# Editing a minibinder against a DUF2007 protein

The target is a DUF2007 domain-containing protein from Paracoccaceae, or possibly one domain of it.

Target sequence: MKELFRTTDPLRMTRAIDLLDDQGVRAFAFDQHMSVLEGSIGILPQRLMVADRDHFIATAILRDAGLDE

The starting minibinder, 92 residues long: SEEAEGTKRLLNEVIKQQEKRFKKLEKIGGKSAIDPSLIKEDKKLKKEAKKLVKEIDKVGEIDEKLLKEILKVLRELKRVYKKAKALVKASQ

Modelled complex:
Amino acid sequence: MKELFRTTDPLRMTRAIDLLDDQGVRAFAFDQHMSVLEGSIGILPQRLMVADRDHFIATAILRDAGLDE
Amino acid sequence: SEEAEGTKRLLNEVIKQQEKRFKKLEKIGGKSAIDPSLIKEDKKLKKEAKKLVKEIDKVGEIDEKLLKEILKVLRELKRVYKKAKALVKASQ
């Protein structure tokens, strides 16, 4: 899997996943791997991940929608 | 290339999805619930998407111009579906 972007903003994460799903791309929010249960309260970014083969077009879809930051 | 293969696969999936979406909308609201111009536009856009798949196959790469065309067709397919869905909902 490859990373599209990282964000601490759960709204951006949800919007990106929903947009990609609407276009037939499965995407997943991965937590940053921390060995601790200090669950992030919005200061640890999540990683938006896709299959390697989808990374190119997913990047383009996000850029086209203004969600590629 | 992996980029070309992934993009073709997505375009083919979107074409299938759009066909299923319009068939479902016609069953819910009947053919009169969807503006005939949207049905024509949907058919044209699906043909355009199929041409883009063939172009990707032929060239094996996706340059910036081709990418812009792909993104435009994806946006337009979504726009046409949303409009058709709203019309069917309003007819309920």
């Amino acid at each position: 899997m490859k990373e599209l972007f990282r964000t601490t903003d759960p709204l951006r994460m949800t919007r990106a996943i929903d947009l990609l799903d609407d276009q037939g791309v499965r995407a997943f929010a991965f937590d940053q791997h921390m060995s601790v249960l200090e669950g992030s309260i919005g200061i640890l970014p999540q990683r938006l991940m896709v299959a390697d083969r989808d990374h190119f077009i997913a990047t383009a879809i996000l850029r086209d929608a203004g969600l590629d930051e | 290339s992996e980029e070309a293969e992934g993009t073709k696969r997505l375009l083919n999936e979107v074409i299938k999805q759009q066909e299923k979406r319009f068939k479902k909308l016609e069953k819910i609201g009947g053919k009169s619930a969807i503006d005939p111009s949207l049905i024509k536009e949907d058919k044209k856009l699906k043909k355009e998407a199929k041409k883009l798949v063939k172009e990707i196959d032929k060239v094996g790469e996706i340059d910036e111009k081709l990418l812009k065309e792909i993104l435009k067709v994806l946006r337009e397919l979504k726009r046409v579906y949303k409009k058709a869905k709203a019309l069917v909902k309003a007819s309920q």

The site combines a helical face of the target, where hydrophobic F56, I57, A60 and I61 lie between charged residues, with an adjoining helix end and loop from D21 to V25. The binder meets it with helices 1 and 3. All structures and binding outcomes here are computed, not measured. Each trial edits the best binder so far, the incumbent, and is compared with it.

## The helical face and its borders

Trial 1 changes I to Y at position 62, a binder loop residue resting on target F56. Predicted binding is much looser than the incumbent's. The tyrosine still meets F56, but binder T7 loses target I57, so the larger ring may disturb how helix 1 sits.

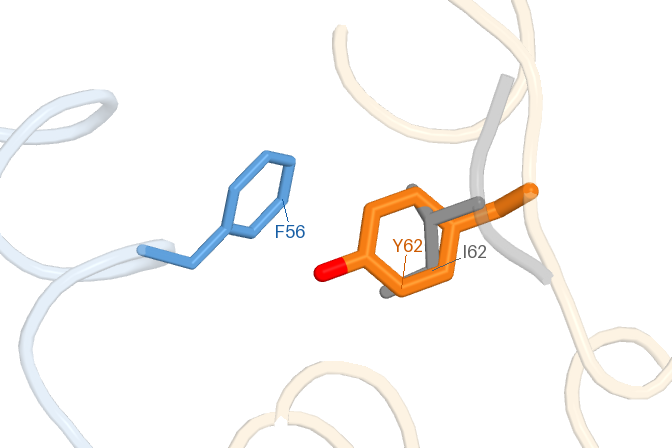
I to Y at position 62 beside target F56, with the old side chain gray, the new one orange and the target blue. Here and below, any dashes link polar atoms that lie close in one sampled model; a bond that most other predictions lack is treated as absent in the text.

Trial 2 changes L to K at position 10, where helix 1 covers target G24, V25 and I57. The predicted outcome is a steep decline. Lysine adds a salt bridge to target D54 and a hydrogen bond to the G24 backbone, while binder T7 again loses I57. Partly burying a charge probably costs more than these bonds repay.

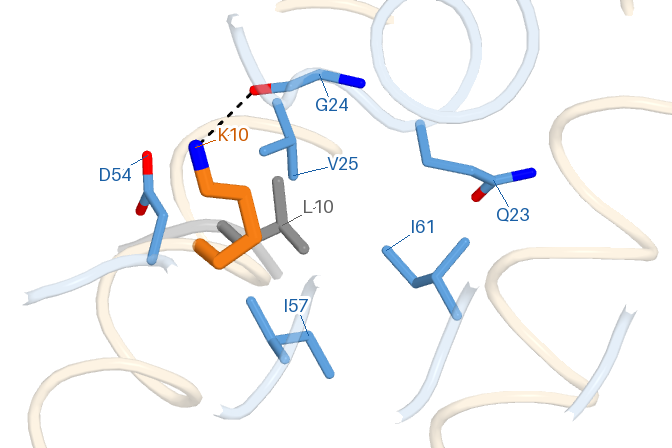
L to K at position 10, with target G24, V25, D54 and I57.

Trial 3 changes K to S at position 78, on helix 3, where the lysine grazes target L19, D22 and Q23. Following this edit, the design is expected to bind more tightly, and it becomes the incumbent. Serine makes little contact, but binder K82 now pairs with target D22, and binder E2 leaves the like-charged target D52. Shortening the side chain may make room for a better-placed lysine.

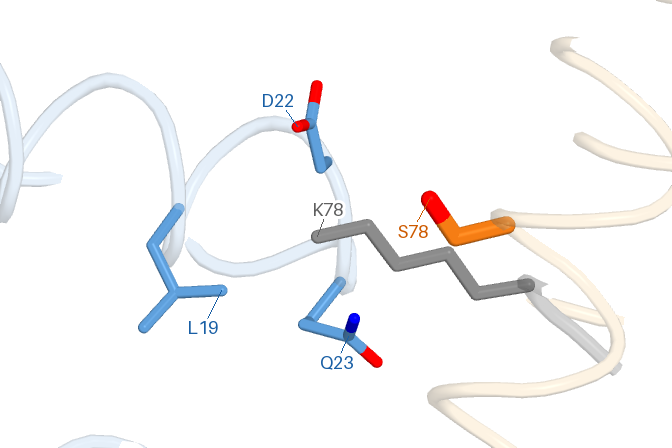
K to S at position 78, with target L19, D22 and Q23.

Trial 4 changes L to A at position 67, where helix 3 presses against target F56 and A60. On its own, the edit appears to strongly disfavor modelled binding. The binder can no longer be placed reliably, which suggests that the leucine is a hydrophobic anchor.

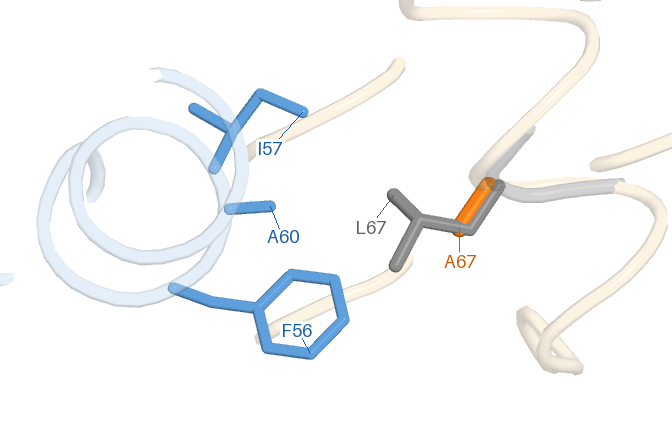
L to A at position 67, overlaid on the earlier pose beside target F56, I57 and A60.

Trial 5 changes L to A at position 10, trimming the side chain over target G24, V25 and I57. The predicted complex is tighter, and the edit is carried forward. Alanine keeps only I57, and binder E13 settles against target G24, although the K82 salt bridge goes. A small, uncharged residue may let helix 1 sit closer to the loop than leucine or lysine does.

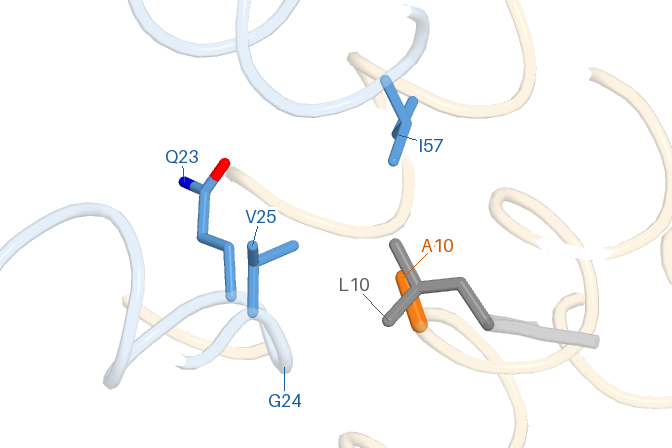
L to A at position 10, with target G24, V25 and I57.

Trial 6 changes T to R at position 7, a helix 1 contact with target I57. This produces far looser predicted binding, with no dependable arrangement of the complex. A long, charged side chain probably fits poorly against that isoleucine.

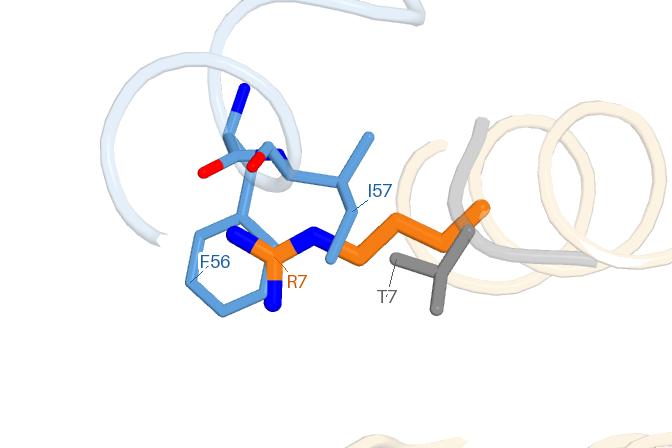
T to R at position 7, overlaid on the earlier pose beside target F56 and I57.

Trial 7 changes L to P at position 67, replacing the contact with target F56 and A60. The computed outcome is a large decline, and the binder's placement is uncertain. Proline lacks both leucine's reach and a backbone NH, so it may compromise the packing and the helix together.

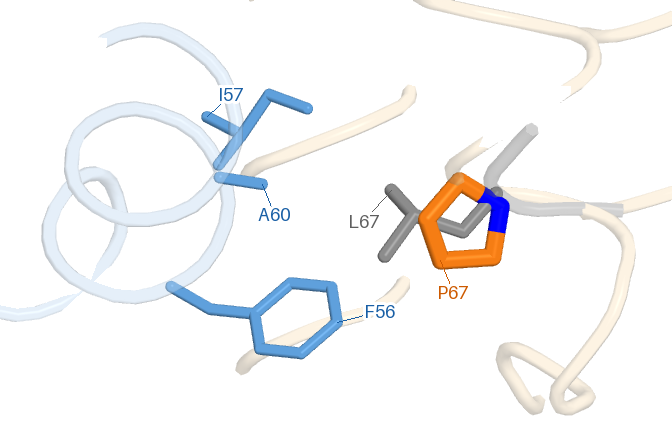
L to P at position 67, overlaid on the earlier pose beside target F56, I57 and A60.

Trial 8 changes T to M at position 7, against target I57. The design is expected to bind much less tightly, and no clear binding geometry emerges. Methionine is uncharged, so length looks like the problem it shares with arginine.

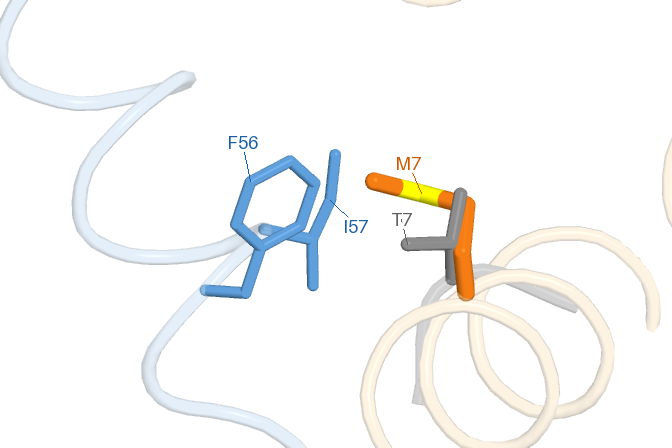
T to M at position 7, overlaid on the earlier pose beside target F56 and I57.

## Around the target's acidic helix end

Trial 9 changes V to Y at position 14, where helix 1 touches target Q23. Taken alone, it is predicted to disfavor binding strongly. Tyrosine reaches target D22 as well, but binder A10, Q17 and L74 lose their respective contacts with target I57, D21 and I61. The ring seems to prop the interface open.

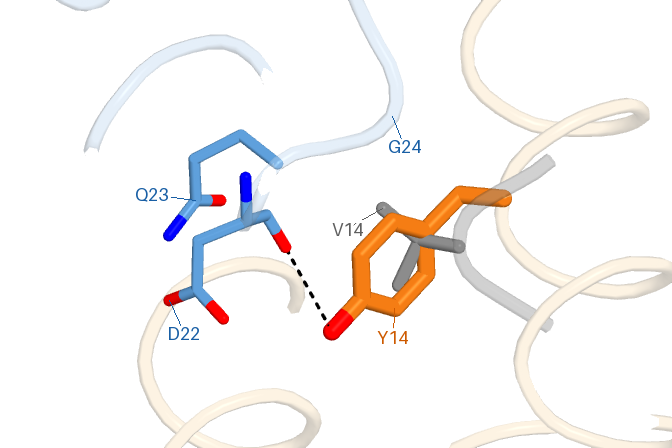
V to Y at position 14, with target D22, Q23 and G24.

Trial 10 changes S to V at position 78, whose hydroxyl now hydrogen-bonds to target D22. The modelled complex is about as tight as the incumbent's, so serine stays. Valine rests against D22, while binder R21 gains a hydrogen bond to that residue's backbone and binder K82 a salt bridge to its side chain. These gains plausibly offset the lost bond.

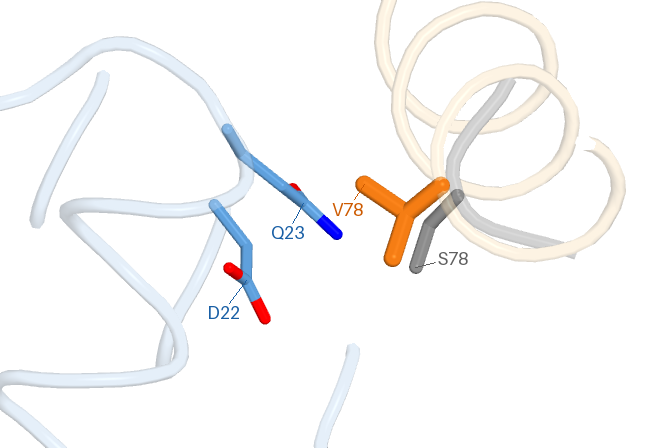
S to V at position 78, with target D22 and Q23.

Trial 11 combines V to M at position 14, R to S at position 21, L to A at position 67 and L to M at position 71. The valine touches target Q23, the arginine pairs with target D22, and the leucines together cover target F56, A60, I61 and D64. The set produces much looser predicted binding, without a trustworthy pose. Alanine at 67 could be enough, given trial 4, but the other edits cannot be judged separately.

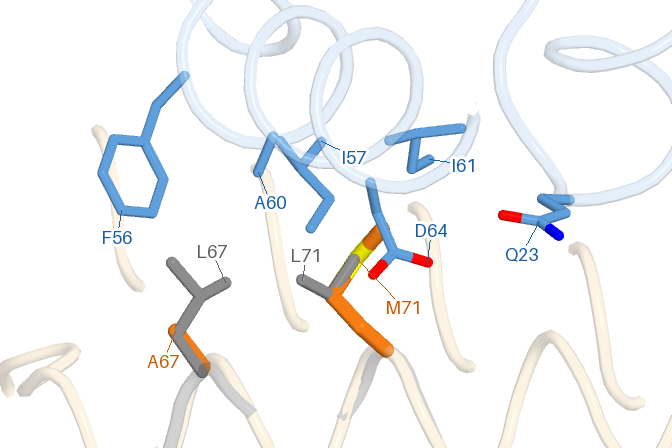
L to M at position 71 and L to A at position 67, overlaid on the earlier pose beside target F56, A60, I61 and D64.

Trial 12 combines T to A at position 7, E to N at position 13, Q to K at position 17 and K to R at position 58. The first three touch target I57, G24 and the D21 backbone, respectively; the fourth, on helix 2, has no lasting target contact. The predicted outcome is an improvement, and all four enter the incumbent.

Binder N13 hydrogen-bonds to the G24 backbone and binder K17 forms a salt bridge with D21. Binder A7 only brushes I57, and R58 stays out of the interface. Removing an acid and adding a base should suit this acidic patch, though no single edit can take the credit.

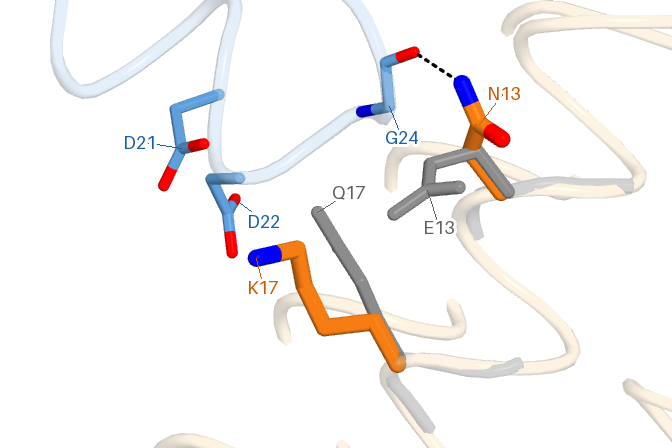
Q to K at position 17 and E to N at position 13, with target D21, D22 and G24.

Trial 13 combines E to W at position 3, R to H at position 21, R to K at position 75 and K to R at position 82. Position 3 lies on target F56, 21 and 82 form salt bridges with target D22, and 75 forms one with target D64. The edited design is expected to bind less tightly. Binder W3, K75 and R82 keep those partners, but H21 disengages, and binder I62 and S78 lose F56 and D22, respectively. A thinner network around D22 may contribute.

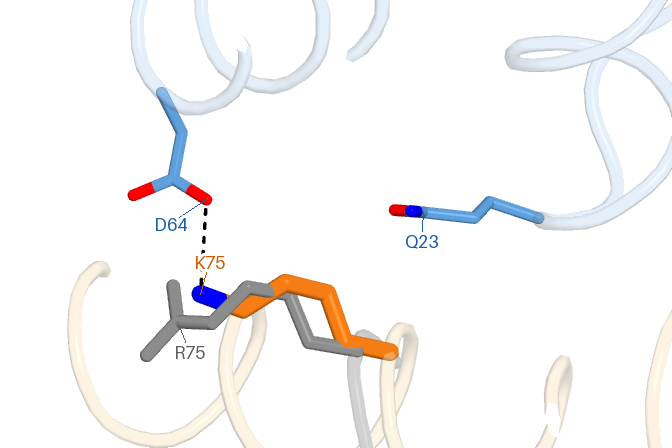
R to K at position 75, with target Q23 and D64.

## Along the target's F56 and its neighbors

Trial 14 changes L to D at position 67, over target F56 and A60. By itself, this appears to disfavor computed binding. Aspartate trades both contacts for a salt bridge with target R63. As with alanine and proline, the likely cost is lost hydrophobic packing, which the ion pair does not seem to repay.

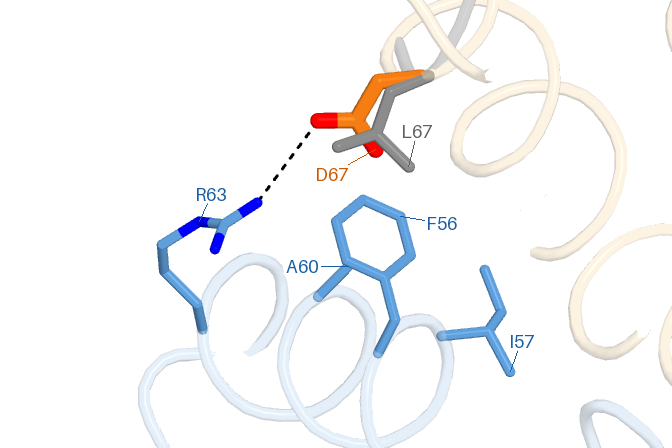
L to D at position 67, with target F56, A60 and R63.

Trial 15 changes A to K at position 7, which lightly touches target I57. The predicted complex is far looser. Lysine lies against target F56, while binder A10 loses I57 and binder E2 loses its hydrogen bond to the target's R53 backbone. Once again, a long side chain here probably displaces helix 1.

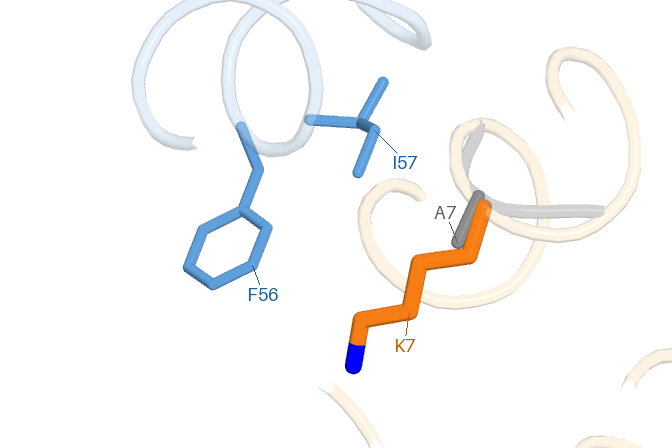
A to K at position 7, with target F56 and I57.

Trial 16 combines R to K at position 9, K to R at position 17, and L to I at positions 71 and 74. On the target, position 9 meets R53 and D54, and 17 pairs with D21; 71 covers A60, I61 and D64, and 74 covers Q23 and I61. Together the edits produce much looser modelled binding. Both basic residues keep their salt bridges, and binder R17 and I71 even add contacts, but binder I74 loses target I61. Isoleucine branches nearer the backbone than leucine and may fit helix 3 poorly, although its effect is not isolated.

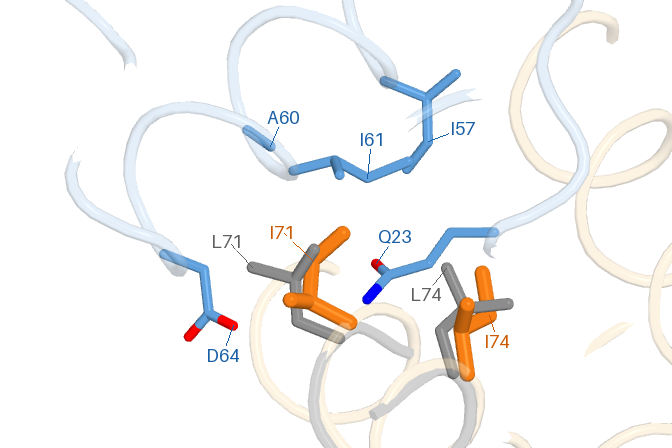
L to I at positions 71 and 74, with target Q23, I57, A60, I61 and D64.

Trial 17 combines A to V at position 7, S to K at position 37, K to E at position 82 and A to S at position 86. Position 7 skims target I57 and 82 pairs with target D22, while the others make no persistent contact. The predicted outcome is essentially no change, so the incumbent stays. Binder V7 fits against target F56 and I57, whereas binder E82 puts a like charge beside D22. Added packing and repulsion may cancel, or both may matter little.

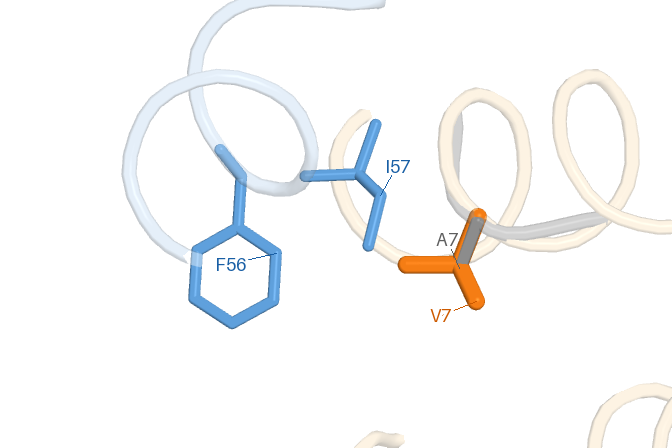
A to V at position 7, with target F56 and I57.

Trial 18 changes E to Y at position 3, where helix 1 leans on target F56. The design is expected to bind about as tightly as the incumbent, and the edit is not kept. Tyrosine touches the same phenylalanine and finds no new partner, so its ring apparently adds little.

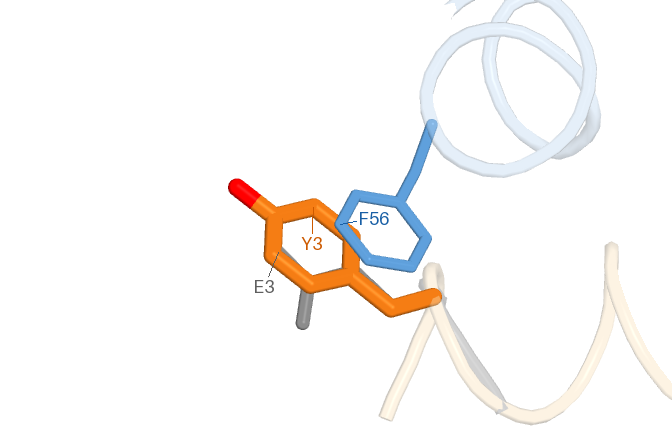
E to Y at position 3, with target F56.

## The interface as a whole

The best design comes from trial 12 and is predicted to bind far better than the start, from which it differs by carrying A7, A10, N13, K17, R58 and S78.

Final sequence: SEEAEGAKRALNNVIKKQEKRFKKLEKIGGKSAIDPSLIKEDKKLKKEAKKLVKEIDRVGEIDEKLLKEILKVLRELSRVYKKAKALVKASQ

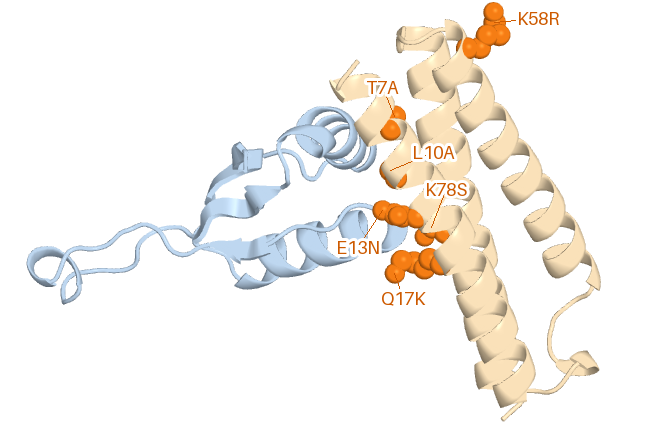
The final complex, with the target pale blue, the binder pale orange and side chains that differ from the start as orange spheres.

The predictions favor a binder that covers the target's F56, A60 and I61 with aliphatic side chains. The evidence is clearest for leucine at 67 and supports isoleucine over tyrosine at 62, while the case for leucines at 71 and 74 rests on combined edits. Facing target I57, they favor small, uncharged residues at 7 and 10. Compact residues also suit the region of target D22 and Q23, with valine at 14 and serine or valine at 78.

Around this core, the favored design answers the target's acids with bases: binder R9 meets target D54, K17 meets D21, R21 and K82 meet D22, and R75 meets D64, while binder N13 bonds to the target's loop backbone. These pairings are not tested singly. The predictions argue against long side chains at 7, tyrosine at 14 or 62, and a charge at 10 or 67, even when it makes a new salt bridge.